Scientist: How does a binder grip a surface where leucine, proline and methionine lie among lysines and serines, covering the greasy atoms without stranding the polar ones? That is the problem for a nanobody against this HigA family addiction module antidote protein from Aeromonas.

The target is: MHNPPHPGELLGKKIGLKIAEAARRLGVSRVSLSRVVNCRASLTSELAYRLELAGCGMASSWLAMQNDYDLAVIRKGPQPAVKALHNEEEIK

The starting nanobody is: EVQLVESGGGLVQAGGSLRLSCVASGIISSKSFMAWYRQPPGNERDWVATIHGSLIFVADSVKGRFTVSRDNAKNTLYLQMNSLEPEDTATYYCWDSSKDIWGQGTLVTVSS

Co-folded model of the target and the binder:
């Protein structure tokens, strides 16, 4: 695996509680939390902050990890032809 | 201001070993995730390993060969690289997730 881990992988190991109980304490639905833990949904800024309030990591760390994962996935996918926003050279 | 400085890179023959160090010059939160990345010549930066406390994640391409560890007393992150291959040639970077900062990198060259 060349991509950084989805933050759900670490979250699943750090929680230490059953998903239902963790969801209750975080104020989110069990389904919503389960999807993040199973790497099927992004870890949002709202969840990141609630995790910080609950003493589980720092919101900035969770969000940075999510960003790294998302960019790694995008870089491996198809891209259209992208032109520079600032032309420094022109076809003569 | 927190700065990360990598060291320990160099030239090594295939099959050899190196240990990289990343020293933080300021306070890094114990709740921060730290990671090693590498950028092979002419390629994009690739993830190598992430550590948080005792939780360690390692890229499949280096699993069993590379080990990451952290010495909180010395504020240092380590990457032990064994059984090095030419494809491991890259500039290796240390990253702190809480402040989203990178070191300047240390070059590792593995010759055949």
């Amino acid at each position: 695996m060349h991509n950084p881990p989805h933050p759900g992988e670490l979250l699943g190991k750090k929680i230490g509680l059953k998903i239902a109980e963790a969801a209750r304490r975080l104020g989110v639905s069990r389904v919503s939390l389960s999807r993040v833990v199973n790497c099927r949904a992004s870890l949002t800024s709202e969840l990141a902050y609630r995790l910080e309030l609950a003493g589980c990591g720092m919101a900035s760390s969770w969000l940075a990890m999510q960003n790294d994962y998302d960019l790694a996935v995008i870089r491996k996918g198809p891209q259209p032809a992208v032109k520079a926003l600032h032309n420094e050279e022109e076809i003569k | 201001e927190v700065q990360l400085v990598e060291s320990g890179g160099g030239l090594v023959q295939a099959g050899g070993s190196l240990r990289l160090s990343c020293v933080a010059s300021g306070i890094i939160s114990s709740k921060s995730f730290m990671a090693w990345y590498r950028q092979p010549p002419g390629n994009e930066r690739d993830w190598v390993a992430t550590i948080h406390g005792s939780l360690i994640f390692v890229a499949d391409s280096v699993k069993g060969r590379f080990t990451v560890s952290r010495d909180n007393a010395k504020n240092t992150l380590y990457l032990q690289m064994n059984s090095l291959e030419p494809e491991d040639t890259a500039t290796y970077y240390c990253w702190d997730s809480s402040k989203d900062i990178w070191g300047q990198g240390t070059l590792v060259t593995v010759s055949s």

Colleague: Every structure and effect here is a computational prediction, judged at the interface, and none is measured. Numbering is sequential along each chain, with no antibody scheme. Each mutant is built on and compared with the reference, the best design so far. Initially that is the starting nanobody, which cannot be placed reliably on the target.

Scientist: What does L55R do in the binder's CDR2?

Colleague: The leucine's contacts are unknown, and the mutant is predicted to bind more weakly. Its placement is also uncertain, so no contact explains why.

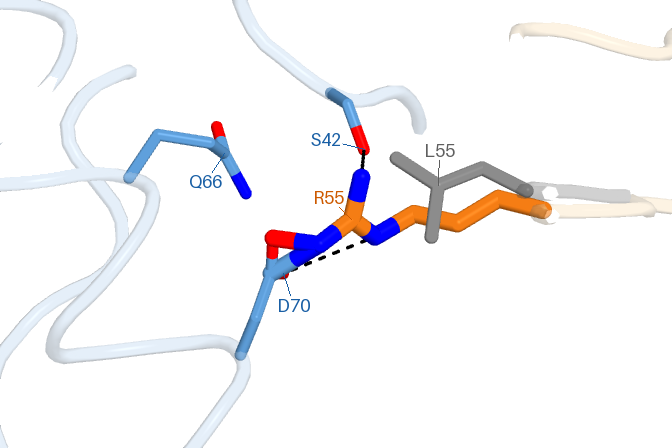
L55R near target S42, Q66 and D70, with the old binder laid onto the new pose, the old side chain gray, the new one orange and target residues blue. These views use one predicted model apiece and draw its polar contacts as dashes; the text counts only contacts that most of the models share.

Scientist: And F33W, enlarging an aromatic side chain in CDR1?

Colleague: F33 has no dependable partners to compare. This mutant is a poorer predicted binder, still without a settled pose. The extra bulk may be unwelcome.

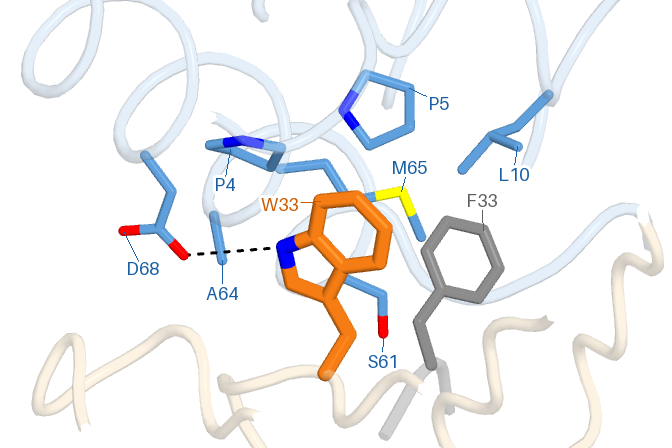
F33W with target residues including L10, S61 and M65.

Scientist: What about S97D in CDR3, where the serine's contacts are equally unknown?

Colleague: It is predicted to bind more weakly. A carboxylate costs more to remove from water than a hydroxyl, but without a trustworthy pose that explanation is a guess.

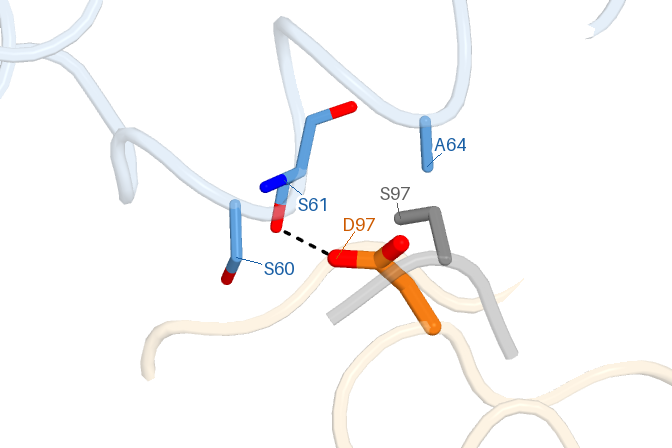
S97D beside target S60, S61 and A64.

Scientist: Suppose the CDR1 phenylalanine becomes charged, with F33R?

Colleague: That gives a poorer predicted binder. Neither version docks convincingly, so I can only suspect that the position prefers a nonpolar residue.

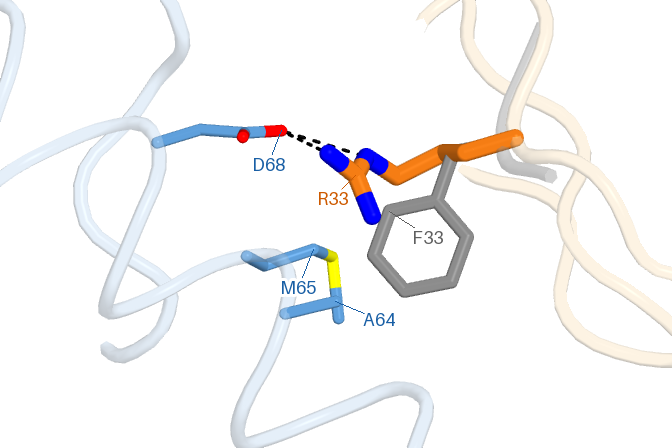
F33R near target A64, M65 and D68, with the old binder laid onto the new pose.

Scientist: And the same exchange in CDR2, F57R?

Colleague: What F57 touches is unresolved, and the mutant is predicted to bind more weakly. The arginine's surroundings are no clearer. The starting design remains the reference.

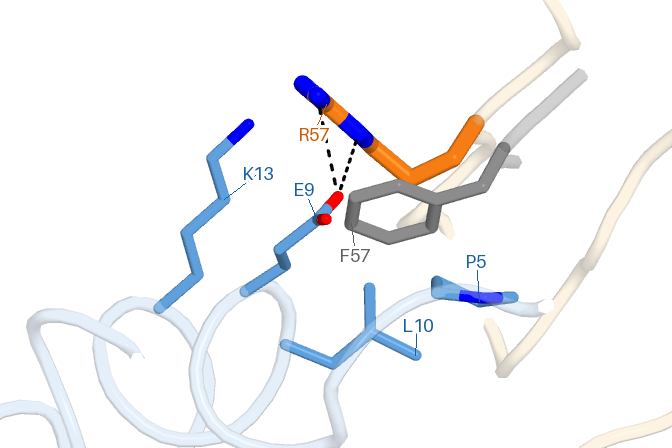
F57R with target P5, E9, L10 and K13.

Scientist: How does L55T fare, putting a small polar residue in place of that unplaced leucine?

Colleague: It is a better predicted binder and becomes the reference. The complex now has a credible pose, with binder T55 lying against target K13 and K14 and hydrogen bonding to K14. Threonine plausibly suits lysines, offering a methyl group to their carbon chains and a hydroxyl for hydrogen bonding, without arginine's like charge.

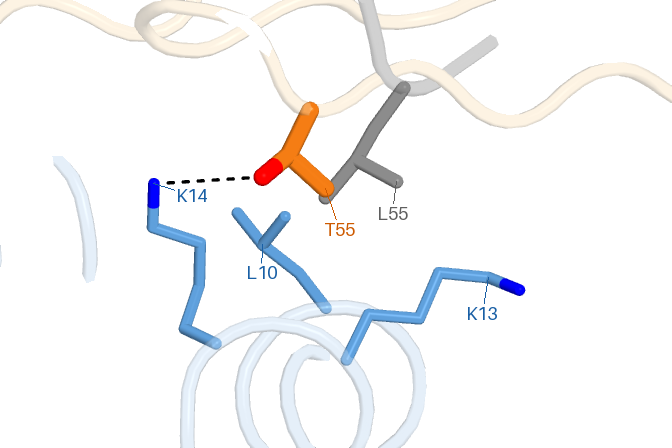
L55T beside target L10, K13 and K14.

Scientist: In that pose, binder F57 rests on target P5, E9 and K13. What happens with F57L?

Colleague: The mutant is predicted to bind more tightly, so the substitution is kept. L57 holds those partners and adds target L10. Elsewhere, binder K31, W47 and T55 gain contacts with target G57, P4 and L10, respectively. A smaller nonpolar side chain may let the two surfaces settle closer.

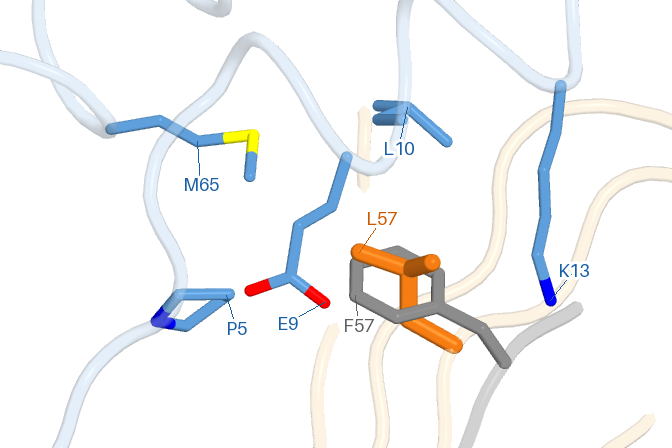
F57L among target P5, E9, L10, K13 and M65.

Scientist: K31 in CDR1 touches target G57 and M58. What about K31L?

Colleague: It is a poorer predicted binder. Leucine keeps both contacts and even adds a hydrogen bond between its backbone and that of M58, so the contacts don't explain the loss.

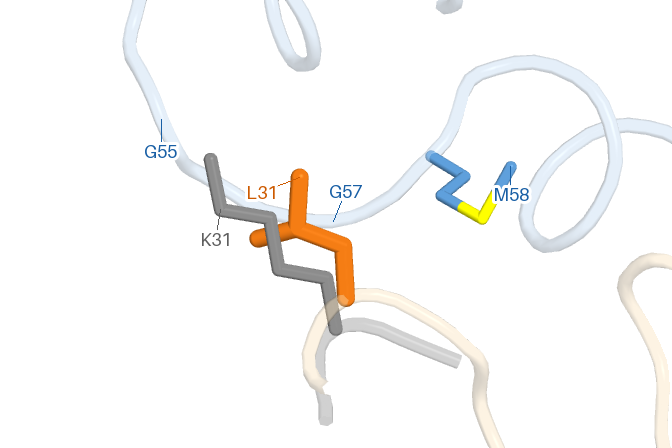
K31L next to target G55, G57 and M58.

Scientist: Binder F33 now sits against target L10, S61, W62 and M65. What does F33I do?

Colleague: This one is predicted to bind more tightly and is carried forward. I33 meets the same residues, and its backbone hydrogen bonds to target S61. Binder S32 also bonds to S61, binder S29 reaches target M58, and binder H52 gains a backbone hydrogen bond to target K14. This largely hydrophobic patch seems to fit a compact, branched side chain better than a ring.

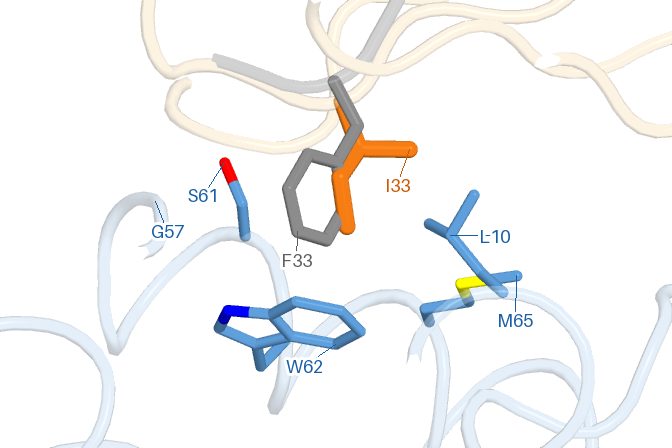
F33I among target L10, G57, S61, W62 and M65.

Scientist: And T55W? In this reference the threonine contacts target L10 and K13.

Colleague: The result is a poorer predicted binder. Tryptophan retains both and reaches target C56, but the backbone bond from binder H52 to target K14 disappears. Its bulk may displace CDR2, which would fit threonine also outdoing the larger leucine and arginine.

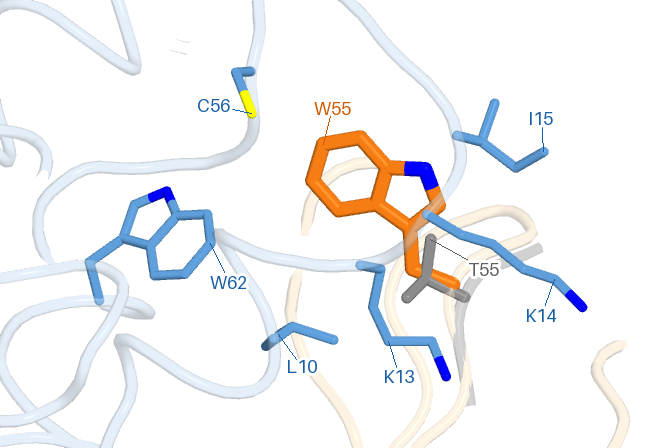
T55W with target residues including L10, K13, K14 and C56.

Scientist: Binder S32 hydrogen bonds to target S61. How does S32L compare?

Colleague: It is predicted to bind more weakly. Leucine gives up that bond and leans on target M58. Binder K31 gains a backbone bond with M58, but binder S29 and S98 both lose touch with it. The leucine probably sacrifices a useful polar contact while crowding its neighbours.

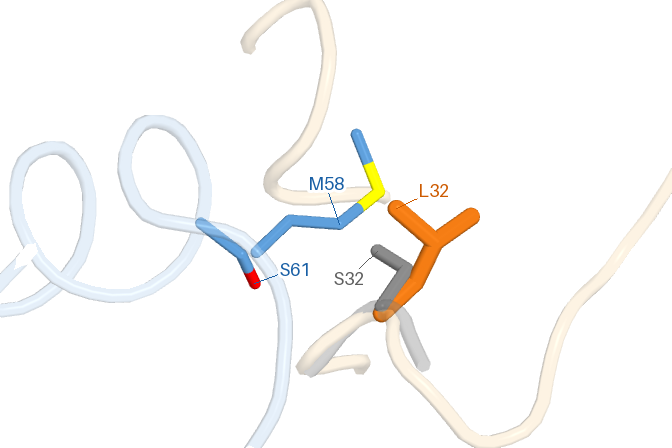
S32L beside target M58 and S61.

Scientist: In CDR3, S98 lies against target M58. What comes of S98G?

Colleague: Predicted binding is about the same, so the reference stands. Glycine only grazes target M58, S60 and S61, and binder S29 loses M58. Meanwhile framework E44 and D46 pick up target H2, E44 with a hydrogen bond. The gains and losses may cancel.

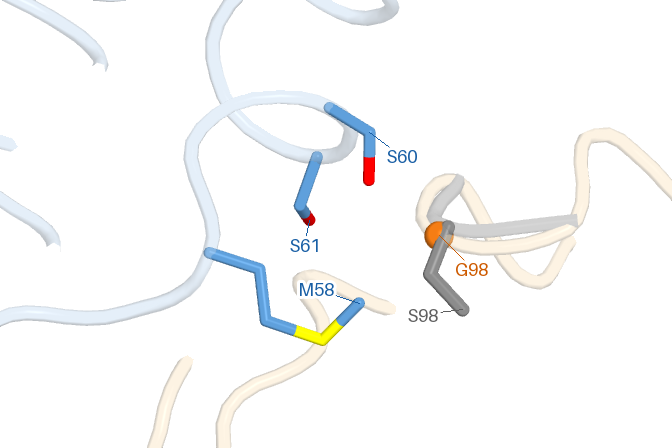
S98G near target M58, S60 and S61.

Scientist: What about I33Q, where the isoleucine contacts target L10, S61, W62 and M65?

Colleague: That mutant is predicted to bind far more weakly, and it no longer has a reliable pose. Burying an amide among those mostly nonpolar residues is probably costly, in keeping with the earlier arginine result.

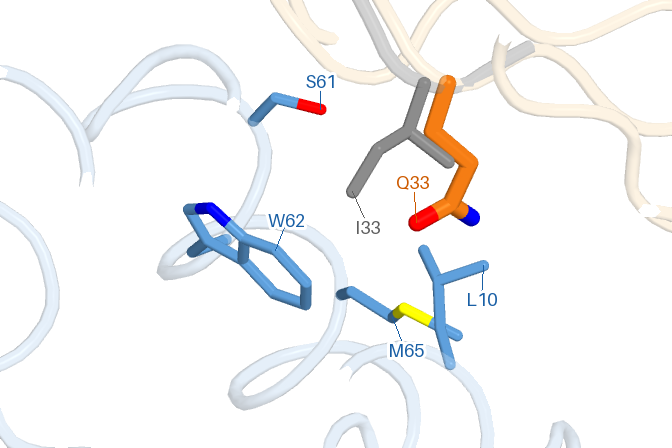
I33Q with target L10, S61, W62 and M65.

Scientist: S29 in CDR1 touches target M58. Does S29D matter?

Colleague: It leaves predicted binding essentially unchanged and is not kept. Aspartate still touches M58, though binder K31 loses its contact there. The position appears to tolerate a charge.

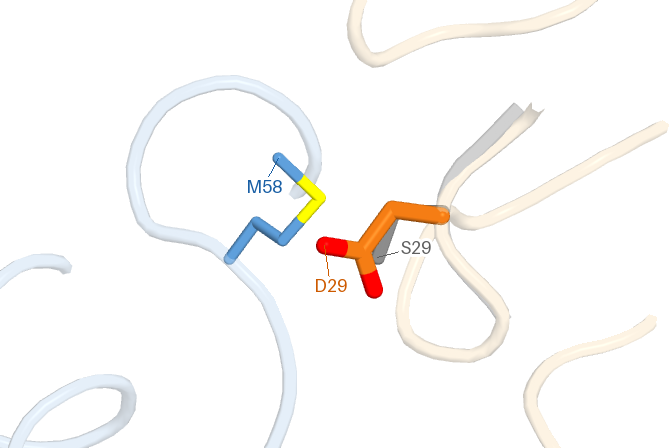
S29D beside target M58.

Scientist: Binder S97 rests on target S61 and hydrogen bonds to it. What does S97F do?

Colleague: It makes a poorer predicted binder. The ring lies on target A64, M65 and D68 instead, and binder Y37 gains a hydrogen bond to D68. However, binder W95 loses target A64, and binder S29 loses target M58. Since aspartate also fares worse here, the small hydroxyl's bond to S61 may be hard to replace.

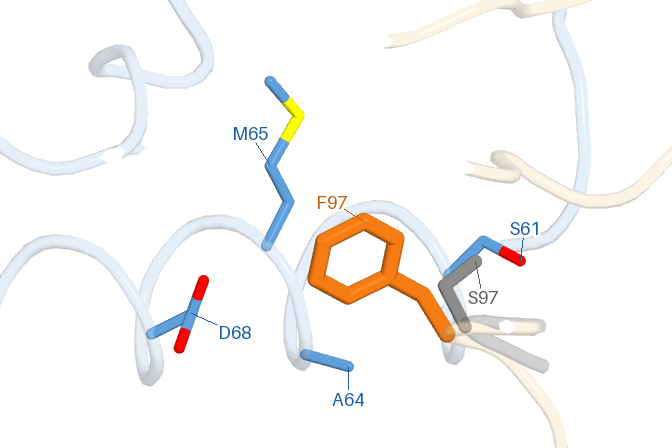
S97F with target S61, A64, M65 and D68.

Scientist: H52 in CDR2 contacts target L10, K14 and W62, with that backbone bond to K14. And H52L?

Colleague: The mutant is a better predicted binder and takes over as the reference. L52 keeps those neighbours and adds target G57, though the K14 bond goes. Binder K31 trades its packing against target M58 for a bond between their backbones. Leucine likely matches the greasy target L10 and W62 better than a polar imidazole does.

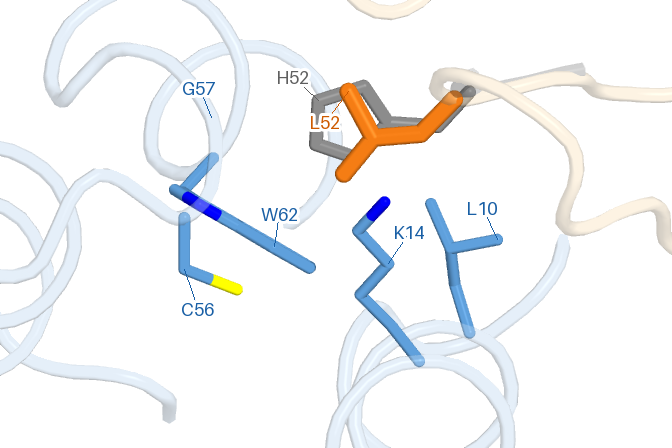
H52L among target L10, K14, C56, G57 and W62.

Scientist: With binder S98 still against target M58, what about S98N?

Colleague: It is predicted to bind about as tightly, so serine stays. Asparagine keeps M58 and adds a hydrogen bond to target S60, which perhaps only replaces one with water.

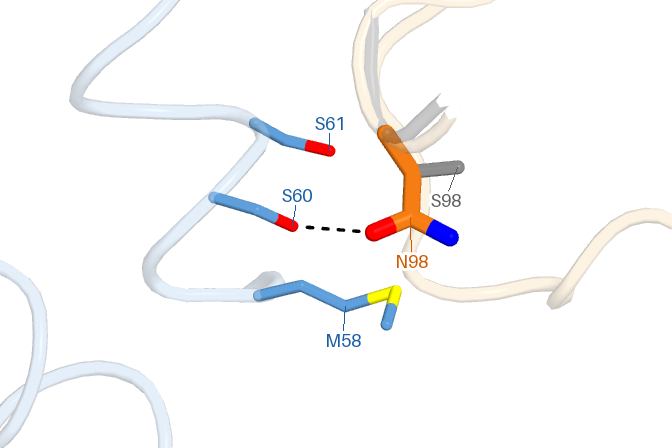
S98N near target M58, S60 and S61.

Scientist: And S29P, at the CDR1 serine that also touches target M58?

Colleague: The two are comparable predicted binders, and the reference is unchanged. Proline preserves the contact, which suggests that the hydroxyl is dispensable.

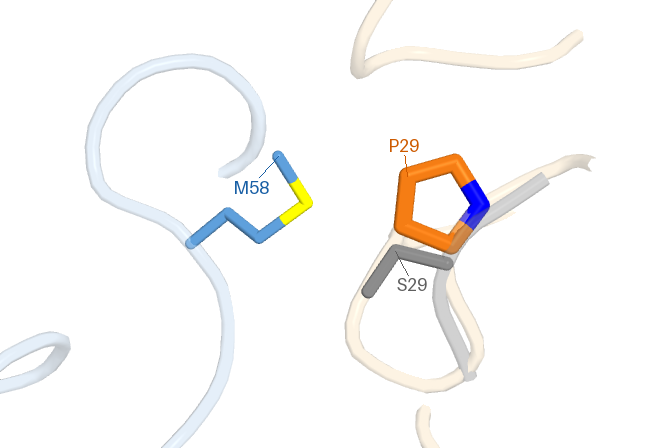
S29P next to target M58.

Scientist: Binder K31 now touches target G55 and G57 and pairs its backbone with that of target M58. What does K31N do?

Colleague: Predicted binding stays level, and lysine is retained. Asparagine loses G55 but keeps G57 and the backbone bond. Given leucine's earlier result, this position may simply prefer a polar side chain.

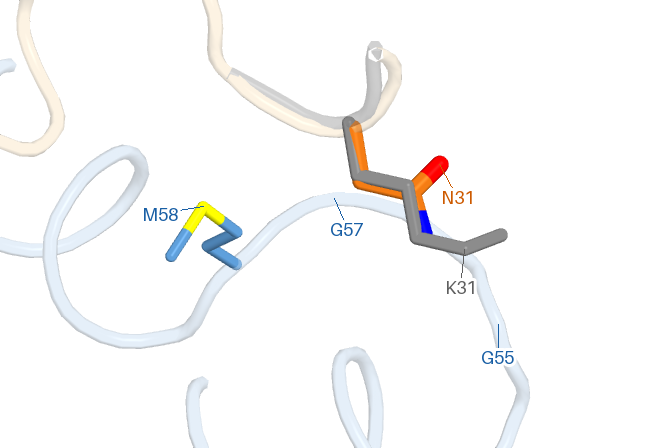
K31N beside target G55, G57 and M58.

Scientist: Which design comes out best overall?

Colleague: The one carrying F33I/H52L/L55T/F57L, a far better predicted binder than the start, with a confidently modelled interface.

Its sequence is: EVQLVESGGGLVQAGGSLRLSCVASGIISSKSIMAWYRQPPGNERDWVATILGSTILVADSVKGRFTVSRDNAKNTLYLQMNSLEPEDTATYYCWDSSKDIWGQGTLVTVSS

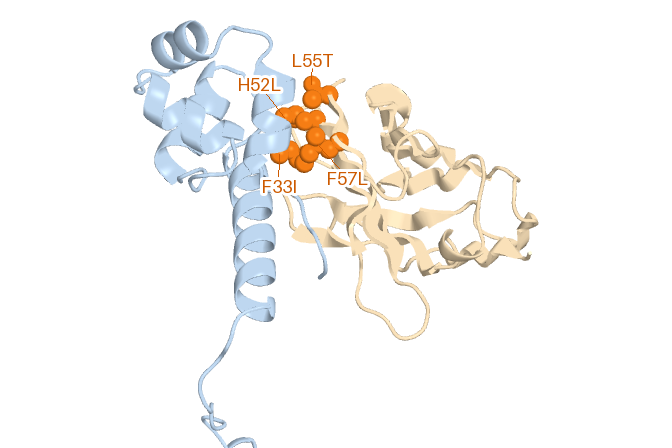
The whole final complex, with the target pale blue, the binder pale orange and the side chains of F33I/H52L/L55T/F57L as orange spheres.

Scientist: So what does this target want from a binder?

Colleague: The predictions favor medium-sized aliphatic side chains around target L10: binder I33 and L52, which also meet target W62, and binder L57, which extends to target P5. Around that core they favor small hydroxyl residues, with binder T55 against target K13 and K14, and binder S32 and S97 hydrogen bonding to target S61.

In the model, the framework also holds the target's N-terminus. Binder R45 and W47 pair their backbones with target H2, while binder Y37, E44 and W102 engage target M1, though no substitution tests these contacts.

Binder positions 29 and 98 tolerate the alternatives tried, and 31 accepts lysine or asparagine better than leucine. The predictions disfavor polar or aromatic residues at 33, arginine at 57, bulk at 55, and trading the serines at 32 and 97 for larger side chains, even ones that make new contacts.